A lone tryptophan sat on a helix at the binding site, among neighbours that included a tyrosine, several leucines and a group of arginines. The target was an SCP domain-containing protein from Pyricularia, and the binder was a 72-residue minibinder.

Target sequence: MLPAILLLASIGTTSAIPQETRTITANPASPTDEPSYTRSDDFQAAMLTTHNRFRSQHSAPDLEWNDTLADSSASHLDEVATPSRCELAHSGGPYGENLALGYADAAVGVVAWGDERRRYDFGSGEFDDRTGHFTQMVWRDTSDVGCGRKLCGGGDDGGARWFLVCQYWPRGNIVGSFTEMVQRPREGVDMGNAAGAVGPGGWWVGPLVVAGLLL

Starting binder: SDEDIEVIAEILRAIGIDDIESVDYDPEKNTYDILAIDNSGDDDGERYFFPWNVEYDPDTNTYTATLLGISI

Predicted structure:
């Protein structure tokens, strides 16, 4: 089922988080004329260049574009990306697969997958839902990628979004192989820091403070 | 800031996502990378990656939270 987040982003929301008058709006549609989505050569270049930058940083050989995987990605998009809905669901096929929805350009979507590396425990050798897009992107034995994209949604509820699918062969994220297949970044690669330990002591916390420390 | 995170959290709760597993802020991009679980009906809730930008206008006391994309 389409995640409720698309509905929220389509309509915007309001919140009475402080006693002041506030309006919260979270609703941009994707730019439907963005060349990294609309032009096939720009799309393929964005996918390969961005993937291969991350792979070089993690000592994995470059991926090559594979038209069979691209056609398979496009076929999956025909099922899940329609004018009436954007269904975030994996194809269940034999390939590795990453999905993204709503990014402003195609490369930014791939960067969002790769940036999961800030959370990856290179020493553990285990699959982690938080970093599975990253580990597939840099899986050393994966040699091929093929991606597709399609606009979906766009009824009355906040505009169309670009749905991005990439498929990979041989598939990665195989239990027992992470330590060998996902290498640490090379010297000098800046992966950034986790969100700041230095929060200003956010107590604007009215009825929302009850729960959790993690927020 | 913590206020930005509370704005995002309130939006997510309004659509039924109560289980935020992590928040990572990237100061160079001014983005909050949220990892959360949608437990709205199924066993083994699906995990979603949600990068957000939050801008605050003190003249109008308005937070604008923008969802930059969703990954699965």

All structures and effects described here came from computation, and none from experiment. In the starting model, the binder's fourth strand formed backbone hydrogen bonds with target T25, L99 and L101, while its other strands supplied salt bridges. Each variant was built on the running best, initially this design.

## Variant 1: N61D and I70V

The N61D, I70V variant was predicted to bind less tightly than the running best. Binder N61 had rested against target E20, and binder I70 against target I5 and L88. The variant could not be placed reliably. An acid beside a glutamate or a shortened hydrophobic side chain might each have been responsible.

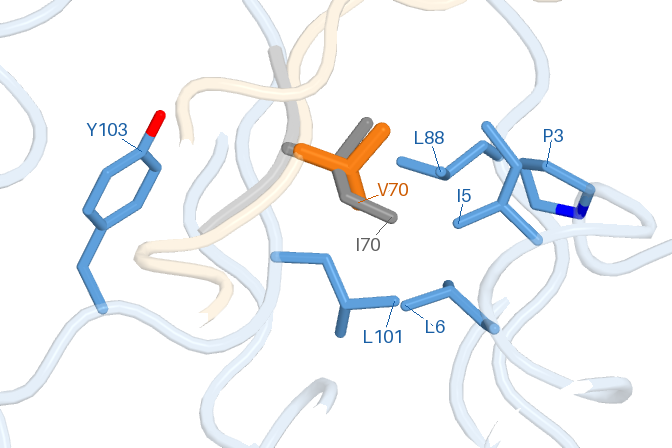
I70V is shown with the old side chain gray, the new one orange, and target residues including I5, L88 and L101 blue. In every panel, a dashed line is a polar contact in that particular model; a bond that most other predictions lack is treated as absent in the text.

## Variant 2: L35Q and A65N

With L35Q and A65N made, the binder was expected to bind worse. Binder L35, in the second strand, had lain against target R130, while binder A65 paired with the backbone of target T25. No dependable pose emerged, so lost nonpolar packing and disturbed strand pairing both remained possible explanations.

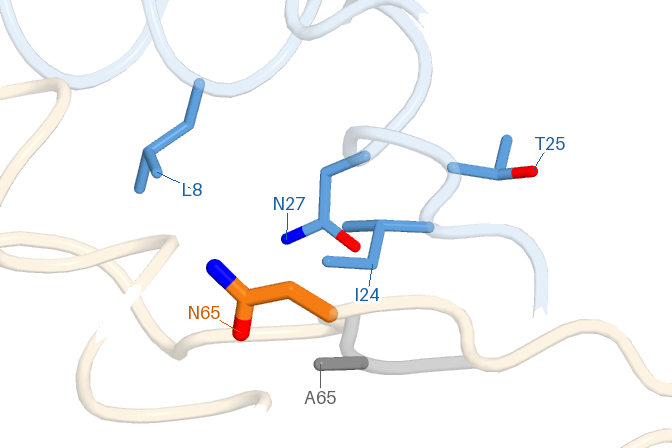
A65N is shown with target L8, I24, T25 and N27.

## Variant 3: E21K

In the model, E21K rendered the binder neither appreciably more nor less sticky, and it was not kept. Neither side chain held a steady contact from this first-strand position, which may explain why charge reversal was tolerated. The pose shifted, costing the binder's helix contacts with target A4, I5 and L8.

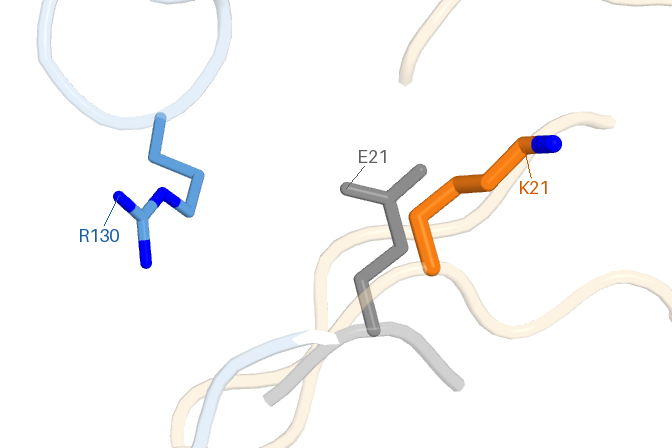
E21K is shown with target R130.

## Variant 4: D33E and S71F

Carrying D33E and S71F, the binder was predicted to attach less firmly. Binder D33 had formed a salt bridge with target R118, and binder S71 had hydrogen-bonded to target Y103 and W113, the site's tyrosine and tryptophan. The new placement was uncertain. Phenylalanine could not supply serine's hydrogen bonds, although the longer acid may also have mattered.

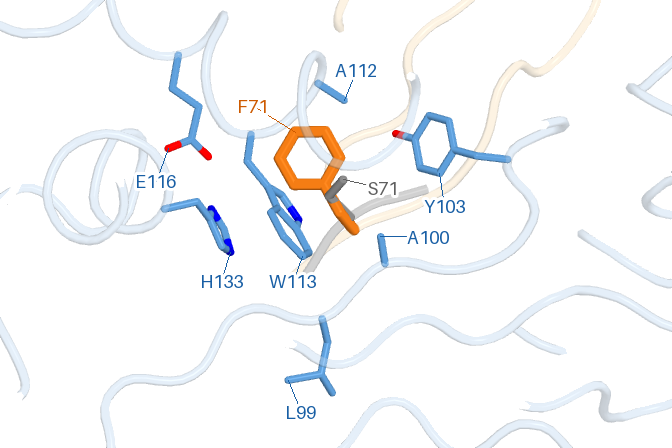
S71F is shown with target residues including Y103, W113 and H133.

## Variant 5: N61R and T62S

In the N61R, T62S variant, the computed interaction was weakened. In the binder's fourth strand, N61 had contacted target E20 and T62 had grazed target T23. Arginine might have seemed a natural partner for glutamate, but no trustworthy complex resulted, and the earlier contacts did not explain why.

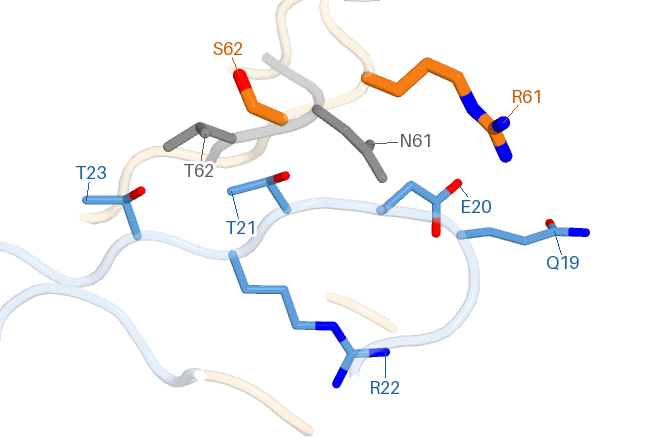
N61R and T62S are shown with target Q19 through T23.

## Variant 6: I11R and R47G

The I11R, R47G variant was predicted to bind about as well as the running best, which stayed unchanged. Binder position 11, in the helix, traded packing against target L8 and I24 for glancing contacts, and glycine removed a salt bridge to target D129. The shifted pose may have compensated, as binder E21 and I37 reached target R130.

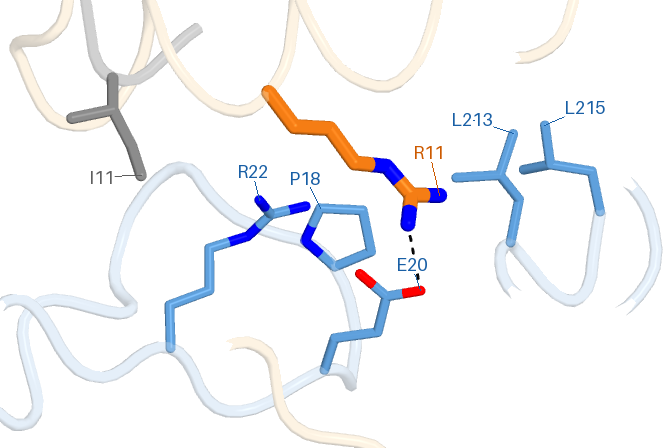
I11R is shown near target P18, E20 and R22, with the old binder laid onto the new pose.

## Variant 7: W52Q and S71R

Once W52Q and S71R were made, the binder was expected to bind worse. Binder W52 had lacked a steady contact, whereas S71 had bonded to target Y103 and W113. Again a bulky replacement for this serine accompanied an unresolved pose, suggesting limited room, though losing the tryptophan could have unsettled the binder's own fold.

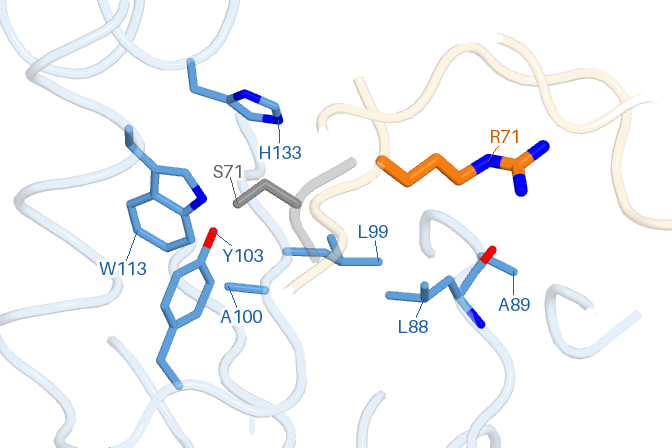
S71R is shown near target L99, Y103 and W113, with the variant laid onto the earlier pose.

## Variant 8: G69L

G69L rendered the modelled binder less sticky toward the target. This fourth-strand glycine had lightly brushed target L101, G102 and Y103, and with leucine no convincing arrangement was found. The position probably needed glycine's small size or backbone freedom for the neighbouring residues to pair with the target.

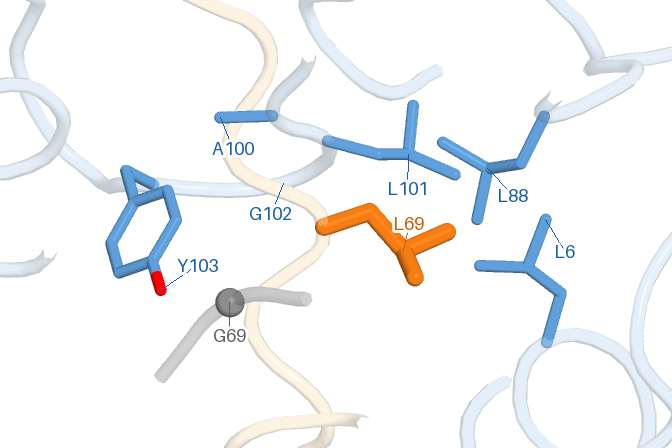
G69L is shown near target L101, G102 and Y103, with the variant laid onto the earlier pose.

## Variant 9: R13S and I70V

Carrying R13S and I70V, the binder was predicted to attach less firmly. Binder R13, in the helix, had no lasting target contact. Both variants containing I70V lacked a reliable pose, suggesting that isoleucine's extra carbon mattered against target I5 and L88, although that mutation was never tried alone.

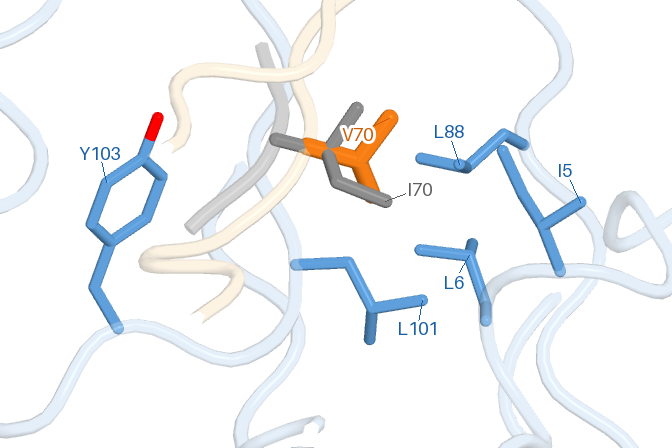
I70V is shown with target I5, L6, L88, L101 and Y103.

## Variant 10: P51Q

In the P51Q variant, the predicted interaction was greatly strengthened, and it became the running best. Proline in the binder's third strand had simply leaned on target Y103, whereas glutamine hydrogen-bonded to it. The pose shifted, bringing binder E21 to target R119 and R130 and bonding binder Y48 to the backbone of target L88, while some helix contacts disappeared. The new bond to the tyrosine probably helped, as may the removal of proline from a strand.

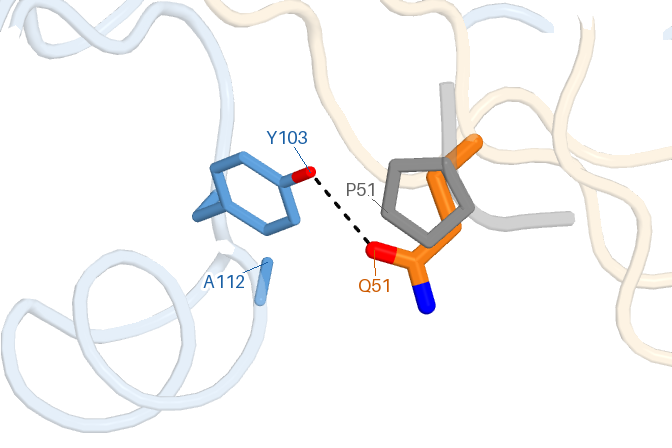
P51Q is shown with target Y103 and A112.

## Variant 11: T62M and L68F

The T62M, L68F variant was expected to bind less tightly than the running best. Binder F68 gained packing and a backbone hydrogen bond with target Y103, but position 62 moved from target R22 and I24 to T23, and binder E21 lost both arginine partners. The losses apparently outweighed the gains.

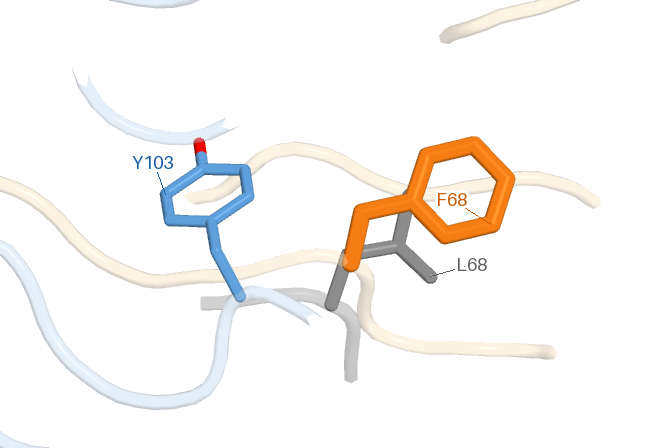
L68F is shown with target Y103.

## Variant 12: G16I and D38S

With G16I and D38S made, the binder was predicted to bind far worse. Neither position steadily touched the target before or after, so direct contacts offered no explanation. Replacing a loop glycine or a second-strand aspartate may have altered the binder's shape: the pose moved, and binder N61 lost its backbone pairing with target R22.

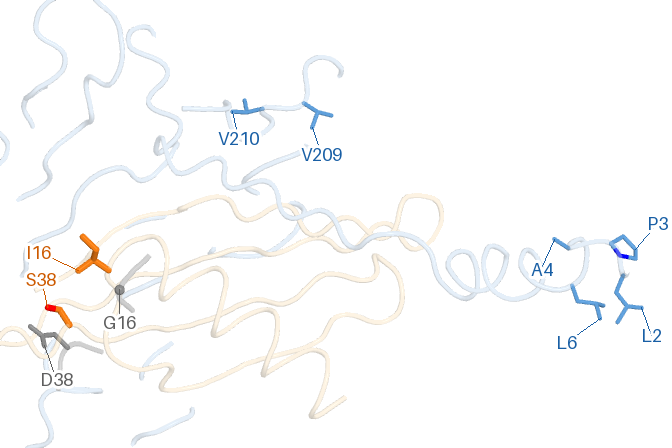
G16I and D38S are shown with target residues including L2, P3, A4 and L6.

## Variant 13: F50M and Q51D

Together, F50M and Q51D rendered the binder less sticky in the model. Binder position 50 lost contact with target I5, and D51 touched target Y103 without glutamine's hydrogen bond. This fitted a role for that bond, though the two mutations' effects could not be separated.

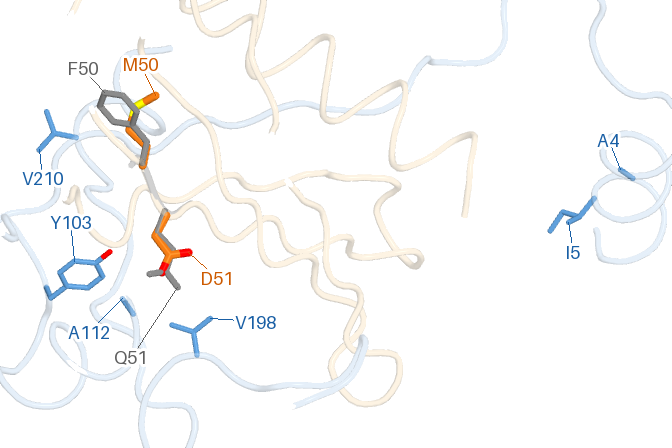
Q51D and F50M are shown with target residues including I5, Y103 and A112.

## Variant 14: I11Q and N39Y

Carrying I11Q and N39Y, the binder was expected to attach with about equal firmness, and neither mutation was kept. Binder Q11 added a hydrogen bond to target T23 and contact with T21, while loop position 39 lost a faint touch on target R130. An extra hydrogen bond thus did not guarantee improvement.

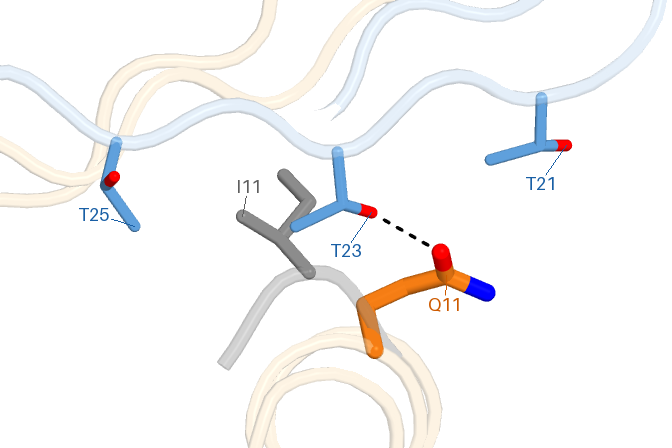
I11Q is shown with target T21, T23 and T25.

## Variant 15: D24N and D26N

In the D24N, D26N variant, the computed interaction was strengthened, making it the running best. In the binder's first strand, position 24 gave up a salt bridge to target R118 and a hydrogen bond to the backbone of target A195, while position 26 remained without a steady partner. Binder R47 gained packing against target R130, but the contacts explained the result poorly. Reducing the binder's considerable negative charge may have helped.

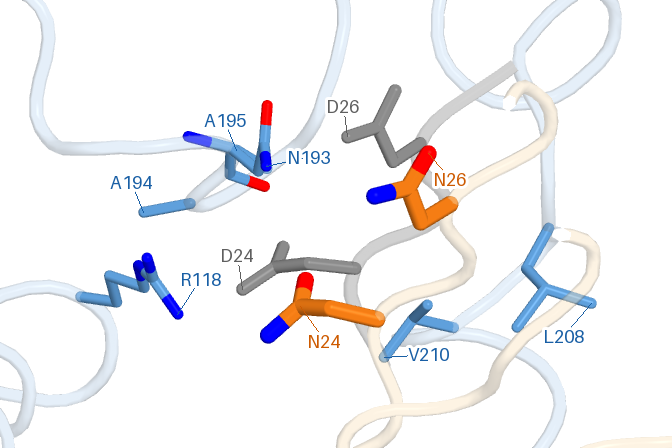
D24N and D26N are shown with target residues including R118, N193 and A195.

## Variant 16: N24D and F49I

The N24D, F49I variant was predicted to bind more tightly than the running best, and replaced it. The binder's restored D24 formed a salt bridge with target R119, which binder E21 released, and binder N26 settled against target R118. In the third strand, I49 kept phenylalanine's contact with target R130 but not with H133. Either the new charge pairing or the smaller, strand-favoring isoleucine could have contributed.

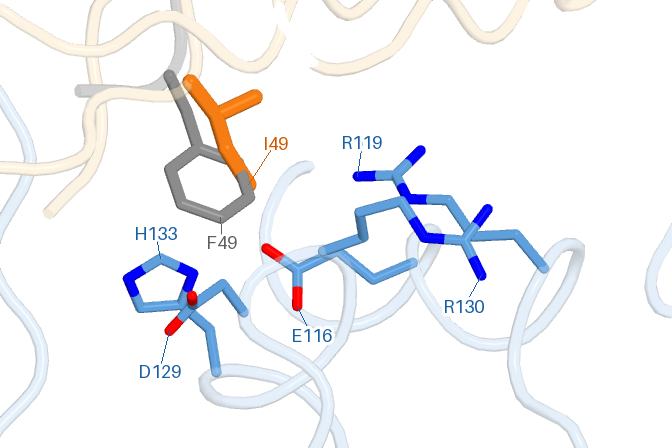
F49I is shown with target E116, R119, D129, R130 and H133.

## Variant 17: I11N and K29M

With I11N and K29M made, the binder was expected to bind worse. Binder N11 kept contact with target T25 and added a hydrogen bond, while M29, in a loop, lost lysine's salt bridge to target D115. Because variants with other polar residues at position 11 had held level, the lost bridge seemed the likelier cause, though it was not isolated.

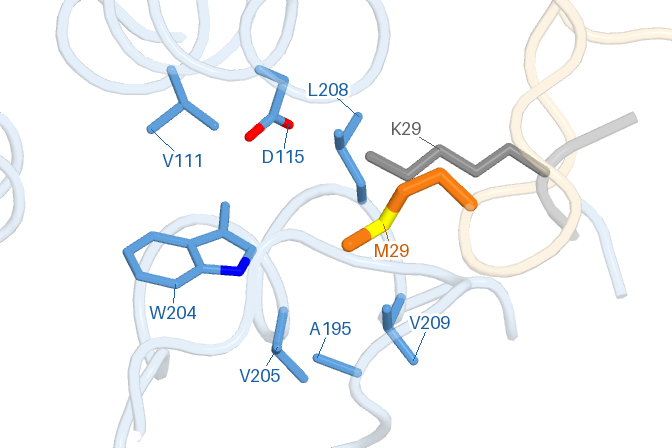
K29M is shown with target residues including V111 and D115.

## The final design

The best design overall was variant 16, which carried D26N, F49I and P51Q. Its interface was modelled with confidence, and it was predicted to bind far better than the start.

Final binder: SDEDIEVIAEILRAIGIDDIESVDYNPEKNTYDILAIDNSGDDDGERYIFQWNVEYDPDTNTYTATLLGISI

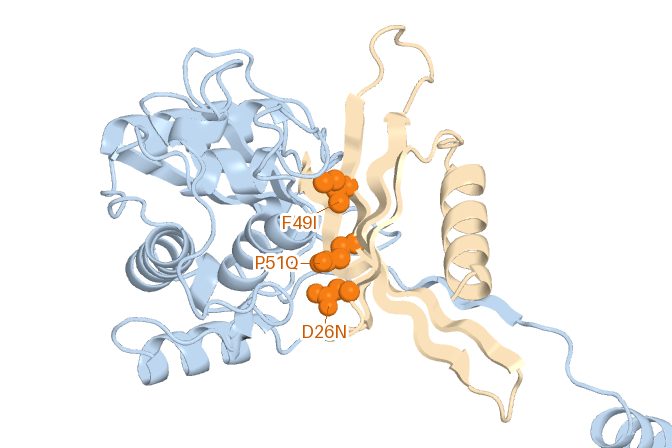
The final complex is shown with the target pale blue, the binder pale orange, and the side chains changed by D26N, F49I and P51Q as orange spheres.

The predictions favored a binder whose fourth strand paired with two target segments: binder N61, Y63, A65 and L67 along target R22 to A26, and binder I70 and I72 along target L101 and L99. Both isoleucines joined binder Y48 in hydrophobic packing against target L88. The clearest preference was for glutamine at binder position 51, hydrogen-bonded to target Y103. Small residues appeared to suit binder positions 69 and 71, with S71 bonding to target W113.

Around this core, the favored design matched charges, setting binder D24 and D33 against target R119, binder K29 against target D115, and binder R47 against target D129, though the last pair seemed dispensable. It also placed the binder's neutral N26 beside target R118, and its aliphatic L35 and I49 against target R130.

The predictions argued against bulk at binder position 69. Less certainly, since the mutations came in pairs, they also disfavored bulk at 71, valine at 70, aspartate at 51, loss of the lysine at 29, and replacing G16 and D38 together.